# Minibinder substitutions against an HNH endonuclease

Target, HNH endonuclease: MATNTNKRVATKHIRDGIKSNYSKKDHCEICGTSDSLELHHYHTVSLLLKKYAKENGIPISTDEQVLAMRDDFYKAHWHELVEDTVTLCNGHHVKLHQIYSQEPDLSTASKQRRWVKIQRDRQGGTVEELPTSSGYDMTSLCNLMVEKVSLDRFKV

Starting minibinder: EEEIIELIDRIAIFMIDYYFAGNSEQFRRLYRIFRQLRREHPEAFREYFADDDFQERLIDEMIEQQ

Co-folded model of the target and the binder:
Amino acid sequence: MATNTNKRVATKHIRDGIKSNYSKKDHCEICGTSDSLELHHYHTVSLLLKKYAKENGIPISTDEQVLAMRDDFYKAHWHELVEDTVTLCNGHHVKLHQIYSQEPDLSTASKQRRWVKIQRDRQGGTVEELPTSSGYDMTSLCNLMVEKVSLDRFKV
Amino acid sequence: EEEIIELIDRIAIFMIDYYFAGNSEQFRRLYRIFRQLRREHPEAFREYFADDDFQERLIDEMIEQQ
């Protein structure tokens, strides 16, 4: 509840100016269901906005200030706002937020993308390859990950 | 070293998955490797969890409950 004077007004103005450009799919990227679909931004929009405003010395405390800057913000961060998203069913979207919080730090975008990819690949029976240079018991790790994919397929 | 960080990330993801699936045996297998990595590569663990205190506390709680 930390960022706006009246219920996230700044984020609402940002969303209202760009949401027609969102590319929400008709299925969950992980499990393929068409039920209860939600668009997820890997870069938390409110945090991205605050970072942009701070870095450029731009005030965003009033509606007029946000409306005056948002087109420049969209141009600077079009990829994060429009393209670097994923469509998830409510169940998988809730799980993602259970792992990375309700407002994930901007540094976790890569972790979130990898989590989604791993969950999707496990639905299809593909096991993501582990790094080969670790020196750890990679055969046991690979066997555990293959076993998990098979079990999740029957439980999901 | 970035390969170790990638390994930490994948192990963390599978540990969380096994925890939510109720599979304590596989969770504990991965935890043993996770613990060895933490002991041997403390700087990689610090880097991996740097700005992600939430995930780190989540995993610590899961470990305590197992």

All structures and effects on binding described here are computed, not measured in experiments.

## F54I

F54I is predicted to impair binding severely. In the starting design, F54 on the binder's helix 4 rests against target I99, Y100 and S101, whereas the candidate cannot be placed reliably on the target. Isoleucine is also hydrophobic, but its branched shape may be a poor replacement for a flat ring. F54 stays.

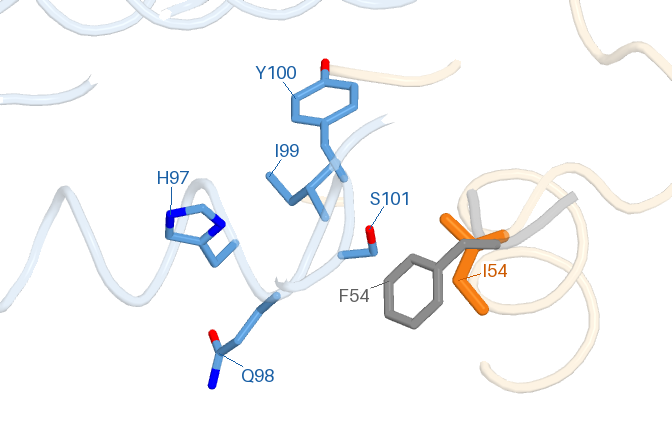
F54I laid onto the earlier pose beside target H97 to S101, with the old side chain gray, the new one orange and target residues blue. Only one of the repeated predictions is pictured each time, with dashes for its possible hydrogen bonds; the text goes by what most predictions agree on, which may be fewer bonds.

## F20W

With F20W, predicted binding is stronger. F20 on helix 1 only grazes target Q98, while the larger tryptophan lies against K95, Q98 and I99, probably covering more of their nonpolar surface. Binder E3 and E6 also pick up target P131. This candidate becomes the parent sequence.

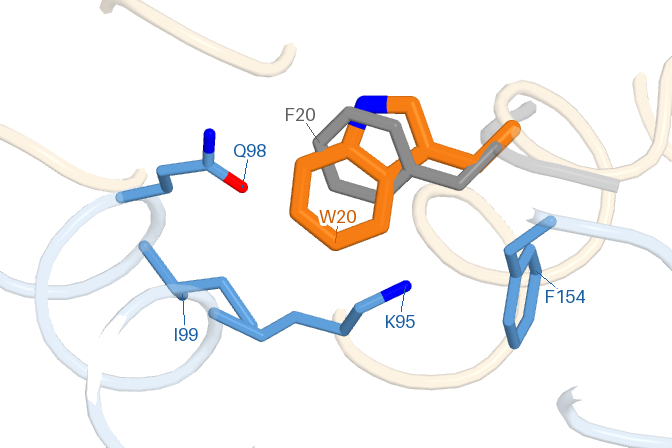
F20W with target K95, Q98, I99 and F154.

## I13V

I13V leaves predicted binding about the same. Both side chains reach from helix 1 to target W115 and I118, so this hydrophobic patch seems to tolerate one carbon fewer. The binder shifts, trading contacts with target P131 and S133 for M145. The parent sequence keeps I13.

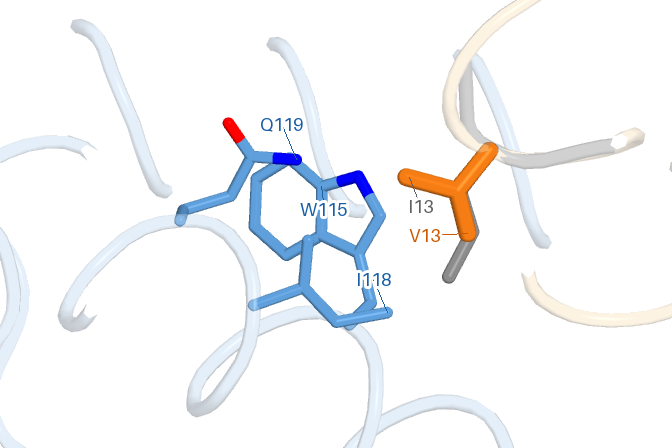
I13V with target W115, I118 and Q119, the old binder laid onto the new pose.

## Y48L

Predicted affinity rises with Y48L. Either residue on helix 3 touches target K111 and forms a backbone hydrogen bond to it, so the local contacts don't explain the gain. It may come from helix 1, where binder E6 and I13 now meet target R114, and R10 meets I118. L48 is carried forward.

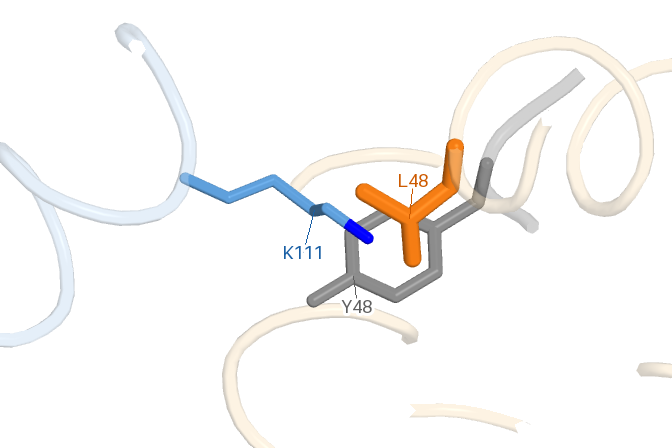
Y48L beside target K111.

## Q26N

Q26N makes no real difference to predicted binding. Q26 on helix 2 touches target L144, while the shorter asparagine has no consistent partner, suggesting that this contact contributes little. The substitution is not kept.

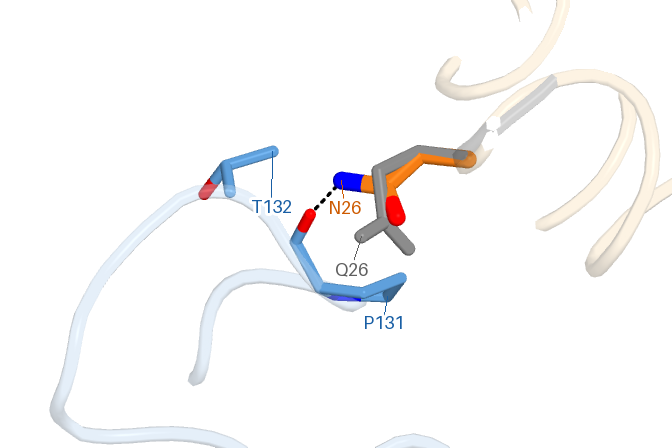
Q26N with target P131 and T132, the old binder laid onto the new pose.

## R10I/L48Y

The R10I/L48Y candidate is predicted to bind better. R10 on helix 1 contacts target I118 and M145 and forms a salt bridge with E128; I10 merely brushes R114, M138 and M145. The restored Y48 holds target K111 as leucine did. The binder repositions, bringing its D51 and D52 against target D105 and T108.

This candidate becomes the parent sequence. It differs from the earlier F20W design only by R10I, so isoleucine appears helpful in that background, perhaps by letting the binder settle differently. Whether L48Y helps alongside it is unresolved.

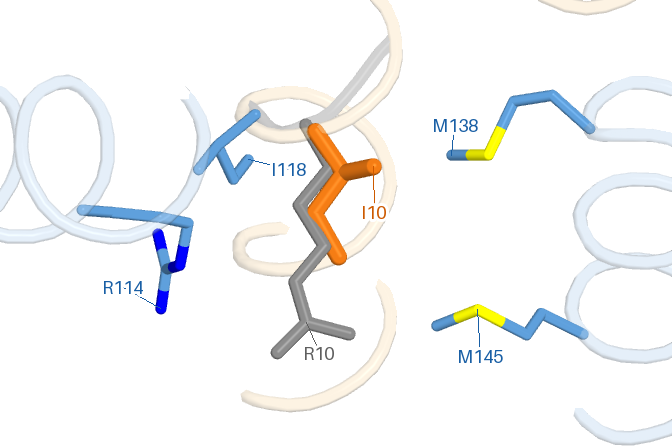
R10I with target R114, I118, M138 and M145, the old binder laid onto the new pose.

## D52E

Predicted affinity falls with D52E. D52, in the loop before helix 4, touches target T108 and forms a salt bridge with K111. Glutamate has the same charge but keeps neither contact, and binder D53 pairs with K111 instead. The site probably depends on aspartate's shorter reach, and D52 stays.

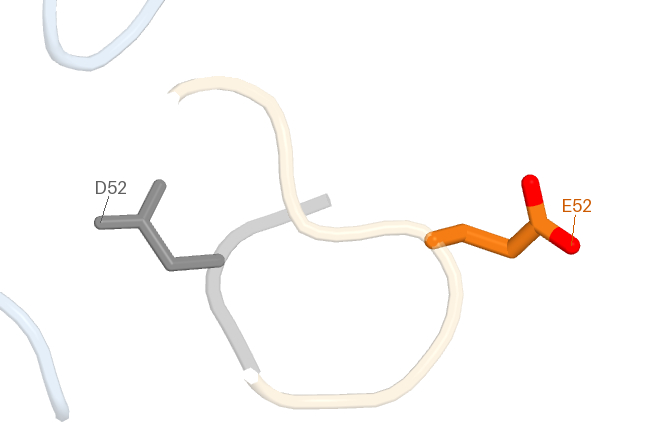
D52E, the old binder laid onto the new pose, with no target residue close enough to draw.

## Q55A

Predicted binding is far weaker for Q55A. Q55 on helix 4 lies against target Y100 and hydrogen-bonds to K111. Alanine is too short for that role and has no polar group, which may be why no trustworthy arrangement of the complex emerges. Q55 is retained.

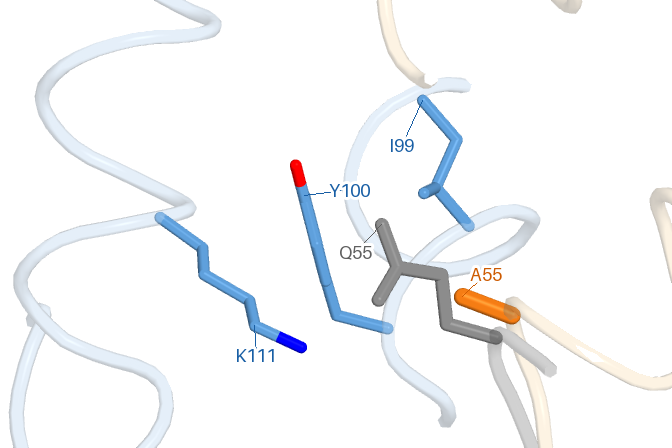
Q55A laid onto the earlier pose, with target I99, Y100 and K111.

## I33Y

I33Y has little effect on predicted affinity. I33 on helix 2 meets target T139 and C142, while tyrosine meets M138 instead, apparently an even exchange. Binder R29 also gains a hydrogen bond to the backbone of target P131. The parent sequence is unchanged.

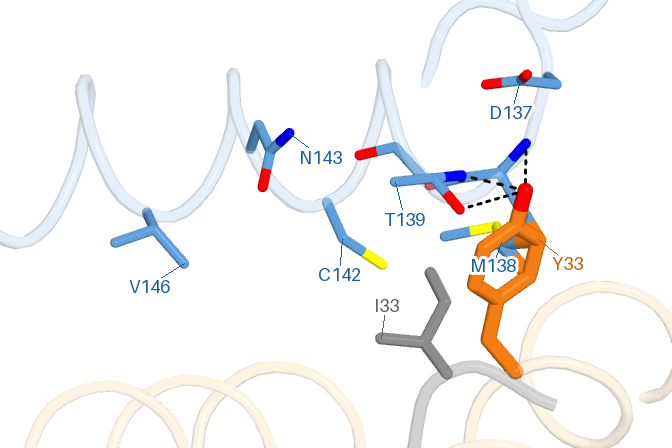
I33Y with target D137, M138, T139, C142, N143 and V146.

## I13F/F14V

Together, I13F/F14V are predicted to diminish binding sharply. On helix 1, F13 keeps target W115 and I118 and adds I99 and M138, but loses R114. V14 keeps target M138 and adds C142, but gives up the I118 and R122 contacts of F14.

The binder moves, and its D17 loses both a hydrogen bond to target Q119 and a salt bridge with R122. Redistributing bulk may pull the helix away from these polar partners, though neither substitution can be blamed alone. Both are dropped.

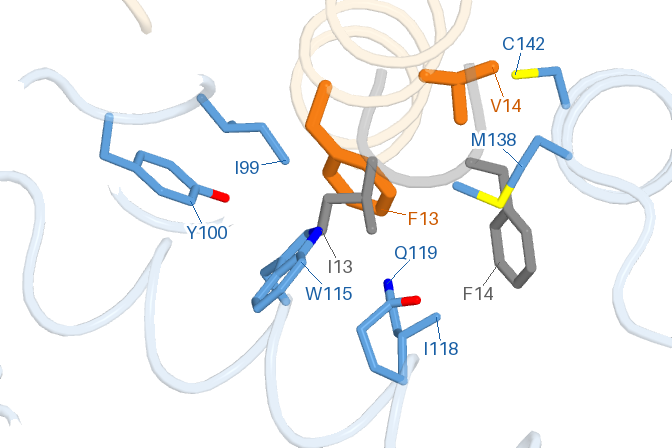
I13F/F14V with target I99, Y100, W115, I118, Q119, M138 and C142.

## D9T

The D9T candidate is predicted to bind much worse. D9 on helix 1 forms a salt bridge with target R114, which the neutral threonine hardly reaches. The binder shifts, and its F14 leaves target I118. Losing the charge pair is a likely cause, and D9 stays.

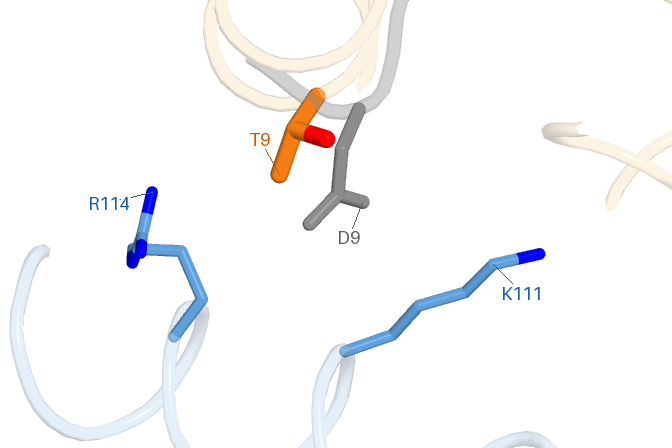
D9T with target K111 and R114.

## Q55Y

Q55Y is predicted to impair binding heavily. Tyrosine sits against target I99, Y100 and K111, but lacks glutamine's hydrogen bond to K111. Taken with the alanine result, this suggests that a well-placed polar group matters more here than bulk. The parent sequence keeps Q55.

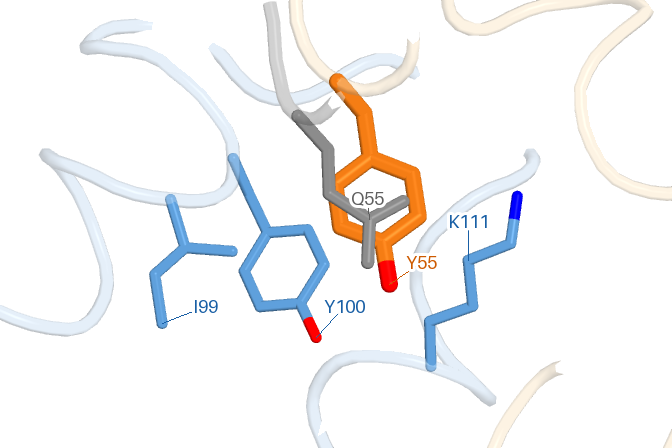
Q55Y with target I99, Y100 and K111.

## D9M

Predicted affinity falls steeply with D9M. Methionine touches target K111 and R114 but cannot form aspartate's salt bridge. The binder moves, and its Q55 loses target Y100 and the hydrogen bond to K111. Both neutral replacements therefore point to a need for negative charge, and D9 is retained.

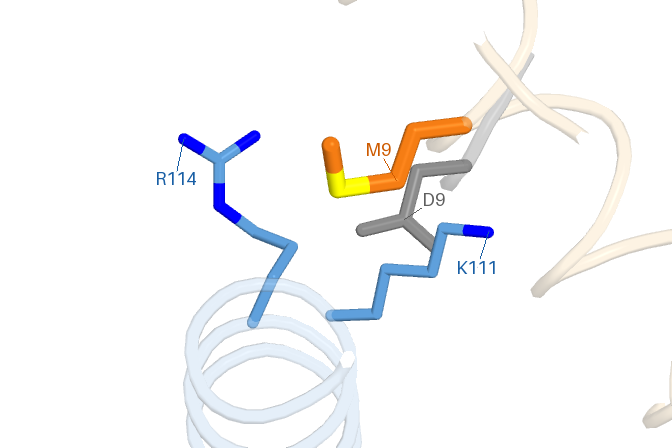
D9M with target K111 and R114.

## I11N

For I11N, predicted binding is essentially unchanged. I11 on helix 1 only skims target C142, and asparagine makes no lasting contact. Although the binder shifts, there seems to be little to lose at this position. The substitution is not adopted.

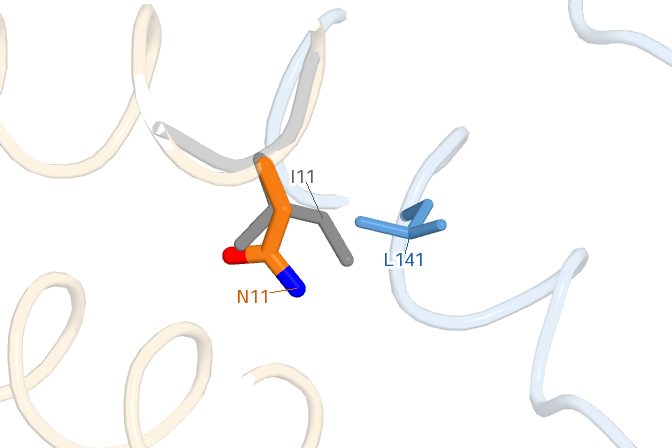
I11N with target L141, the old binder laid onto the new pose.

## H41S

Predicted affinity holds steady with H41S. H41, in the loop after helix 2, touches target V149, and the smaller serine lets it go. Binder D9 gains a contact with target K111, so the loss is either minor or offset. H41 remains.

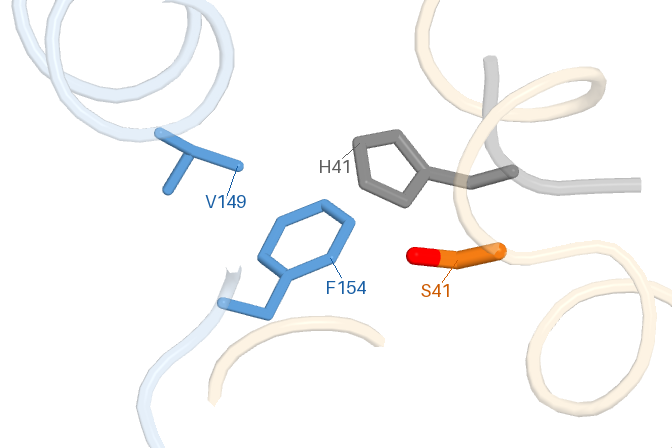
H41S with target V149 and F154.

## D52Y

D52Y is predicted to diminish binding greatly. Tyrosine loses aspartate's contact with target T108 and its salt bridge with K111, and finds no replacement. As with glutamate, binder D53 takes over the salt bridge and Q55 leaves target Y100. Removing the charge as well as adding bulk may explain the larger penalty. D52 stays.

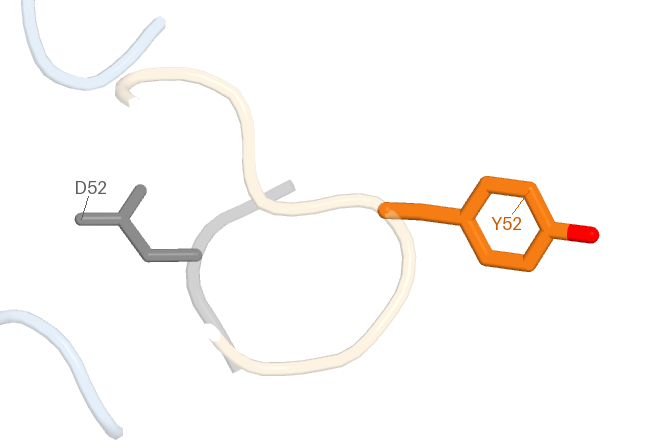
D52Y, the old binder laid onto the new pose, with no target residue near enough to show.

## D51G/F54H

D51G/F54H is predicted to bind about as well as the parent sequence. Glycine removes a loop charge that sits close to target D105, also negative, and only grazes D105, S107 and T108. H54 keeps target S101, loses Y100, and trades packing against I99 for a hydrogen bond to its backbone.

Histidine's flat ring may suit the site better than isoleucine did, or relief of the repulsion may mask a loss. The pair cannot separate these possibilities, and neither substitution is kept.

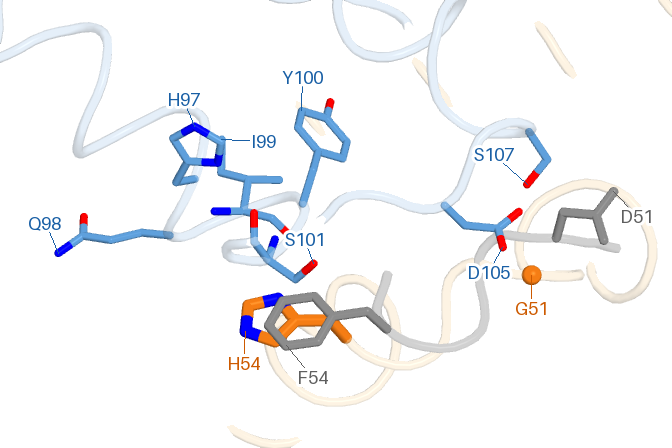
D51G/F54H with target H97 to S101, D105 and S107.

## I33L

With I33L, predicted binding stays level. The binder shifts, and leucine meets target V146 in place of T139 and C142. As with tyrosine, a different partner seems to serve equally well. The parent sequence keeps I33.

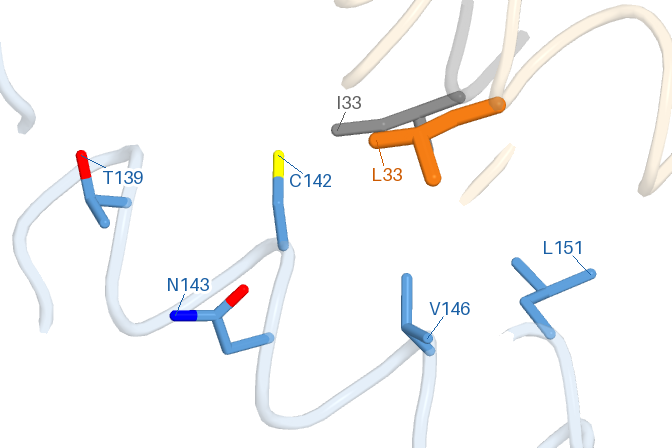
I33L with target T139, C142, N143, V146 and L151.

## The resulting design

The best design overall is the R10I/L48Y candidate. Because position 48 returns to tyrosine, it differs from the start only by R10I/F20W. Its predicted binding is far stronger than the starting design's, and its interface is modelled with confidence.

Final minibinder: EEEIIELIDIIAIFMIDYYWAGNSEQFRRLYRIFRQLRREHPEAFREYFADDDFQERLIDEMIEQQ

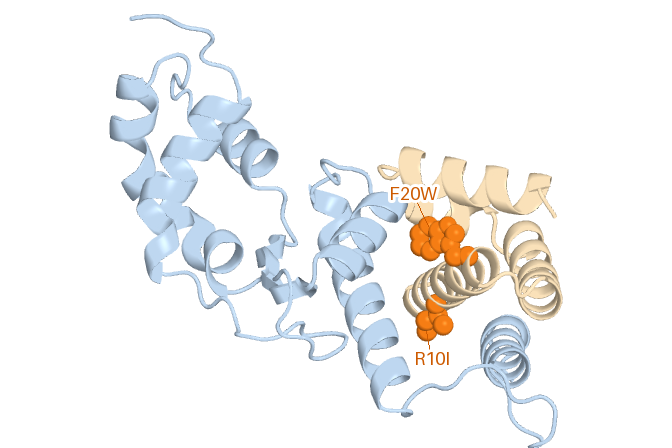
The whole final complex, with the target pale blue, the binder pale orange and the side chains that differ from the start as orange spheres.

## What this target wants from a binder

Along binder helix 1, the predictions favor aspartate at 9 against target R114, isoleucine over arginine at 10, and tryptophan at 20 across target K95, Q98 and I99. Position 13 accepts isoleucine or valine against target W115 and I118. F14 beside it is worth keeping, as is D17 with its bonds to target Q119 and R122, although neither was changed alone.

Around target K111 and Y100, the predictions favor a precise polar fit: binder D52 for the salt bridge and Q55 for the hydrogen bond. They also favor a flat ring at 54 against target I99 to S101, with histidine tested only alongside D51G. Position 48 holds target K111 with either tyrosine or leucine, while 11, 26, 33 and 41 tolerate the substitutions tried.

The changes to avoid, going by these predictions, are a neutral residue at 9, a longer or bulkier one at 52, isoleucine at 54, alanine or tyrosine at 55, and the I13F/F14V pair. At 9 and 55, touching more of the target does not make up for a lost salt bridge or hydrogen bond.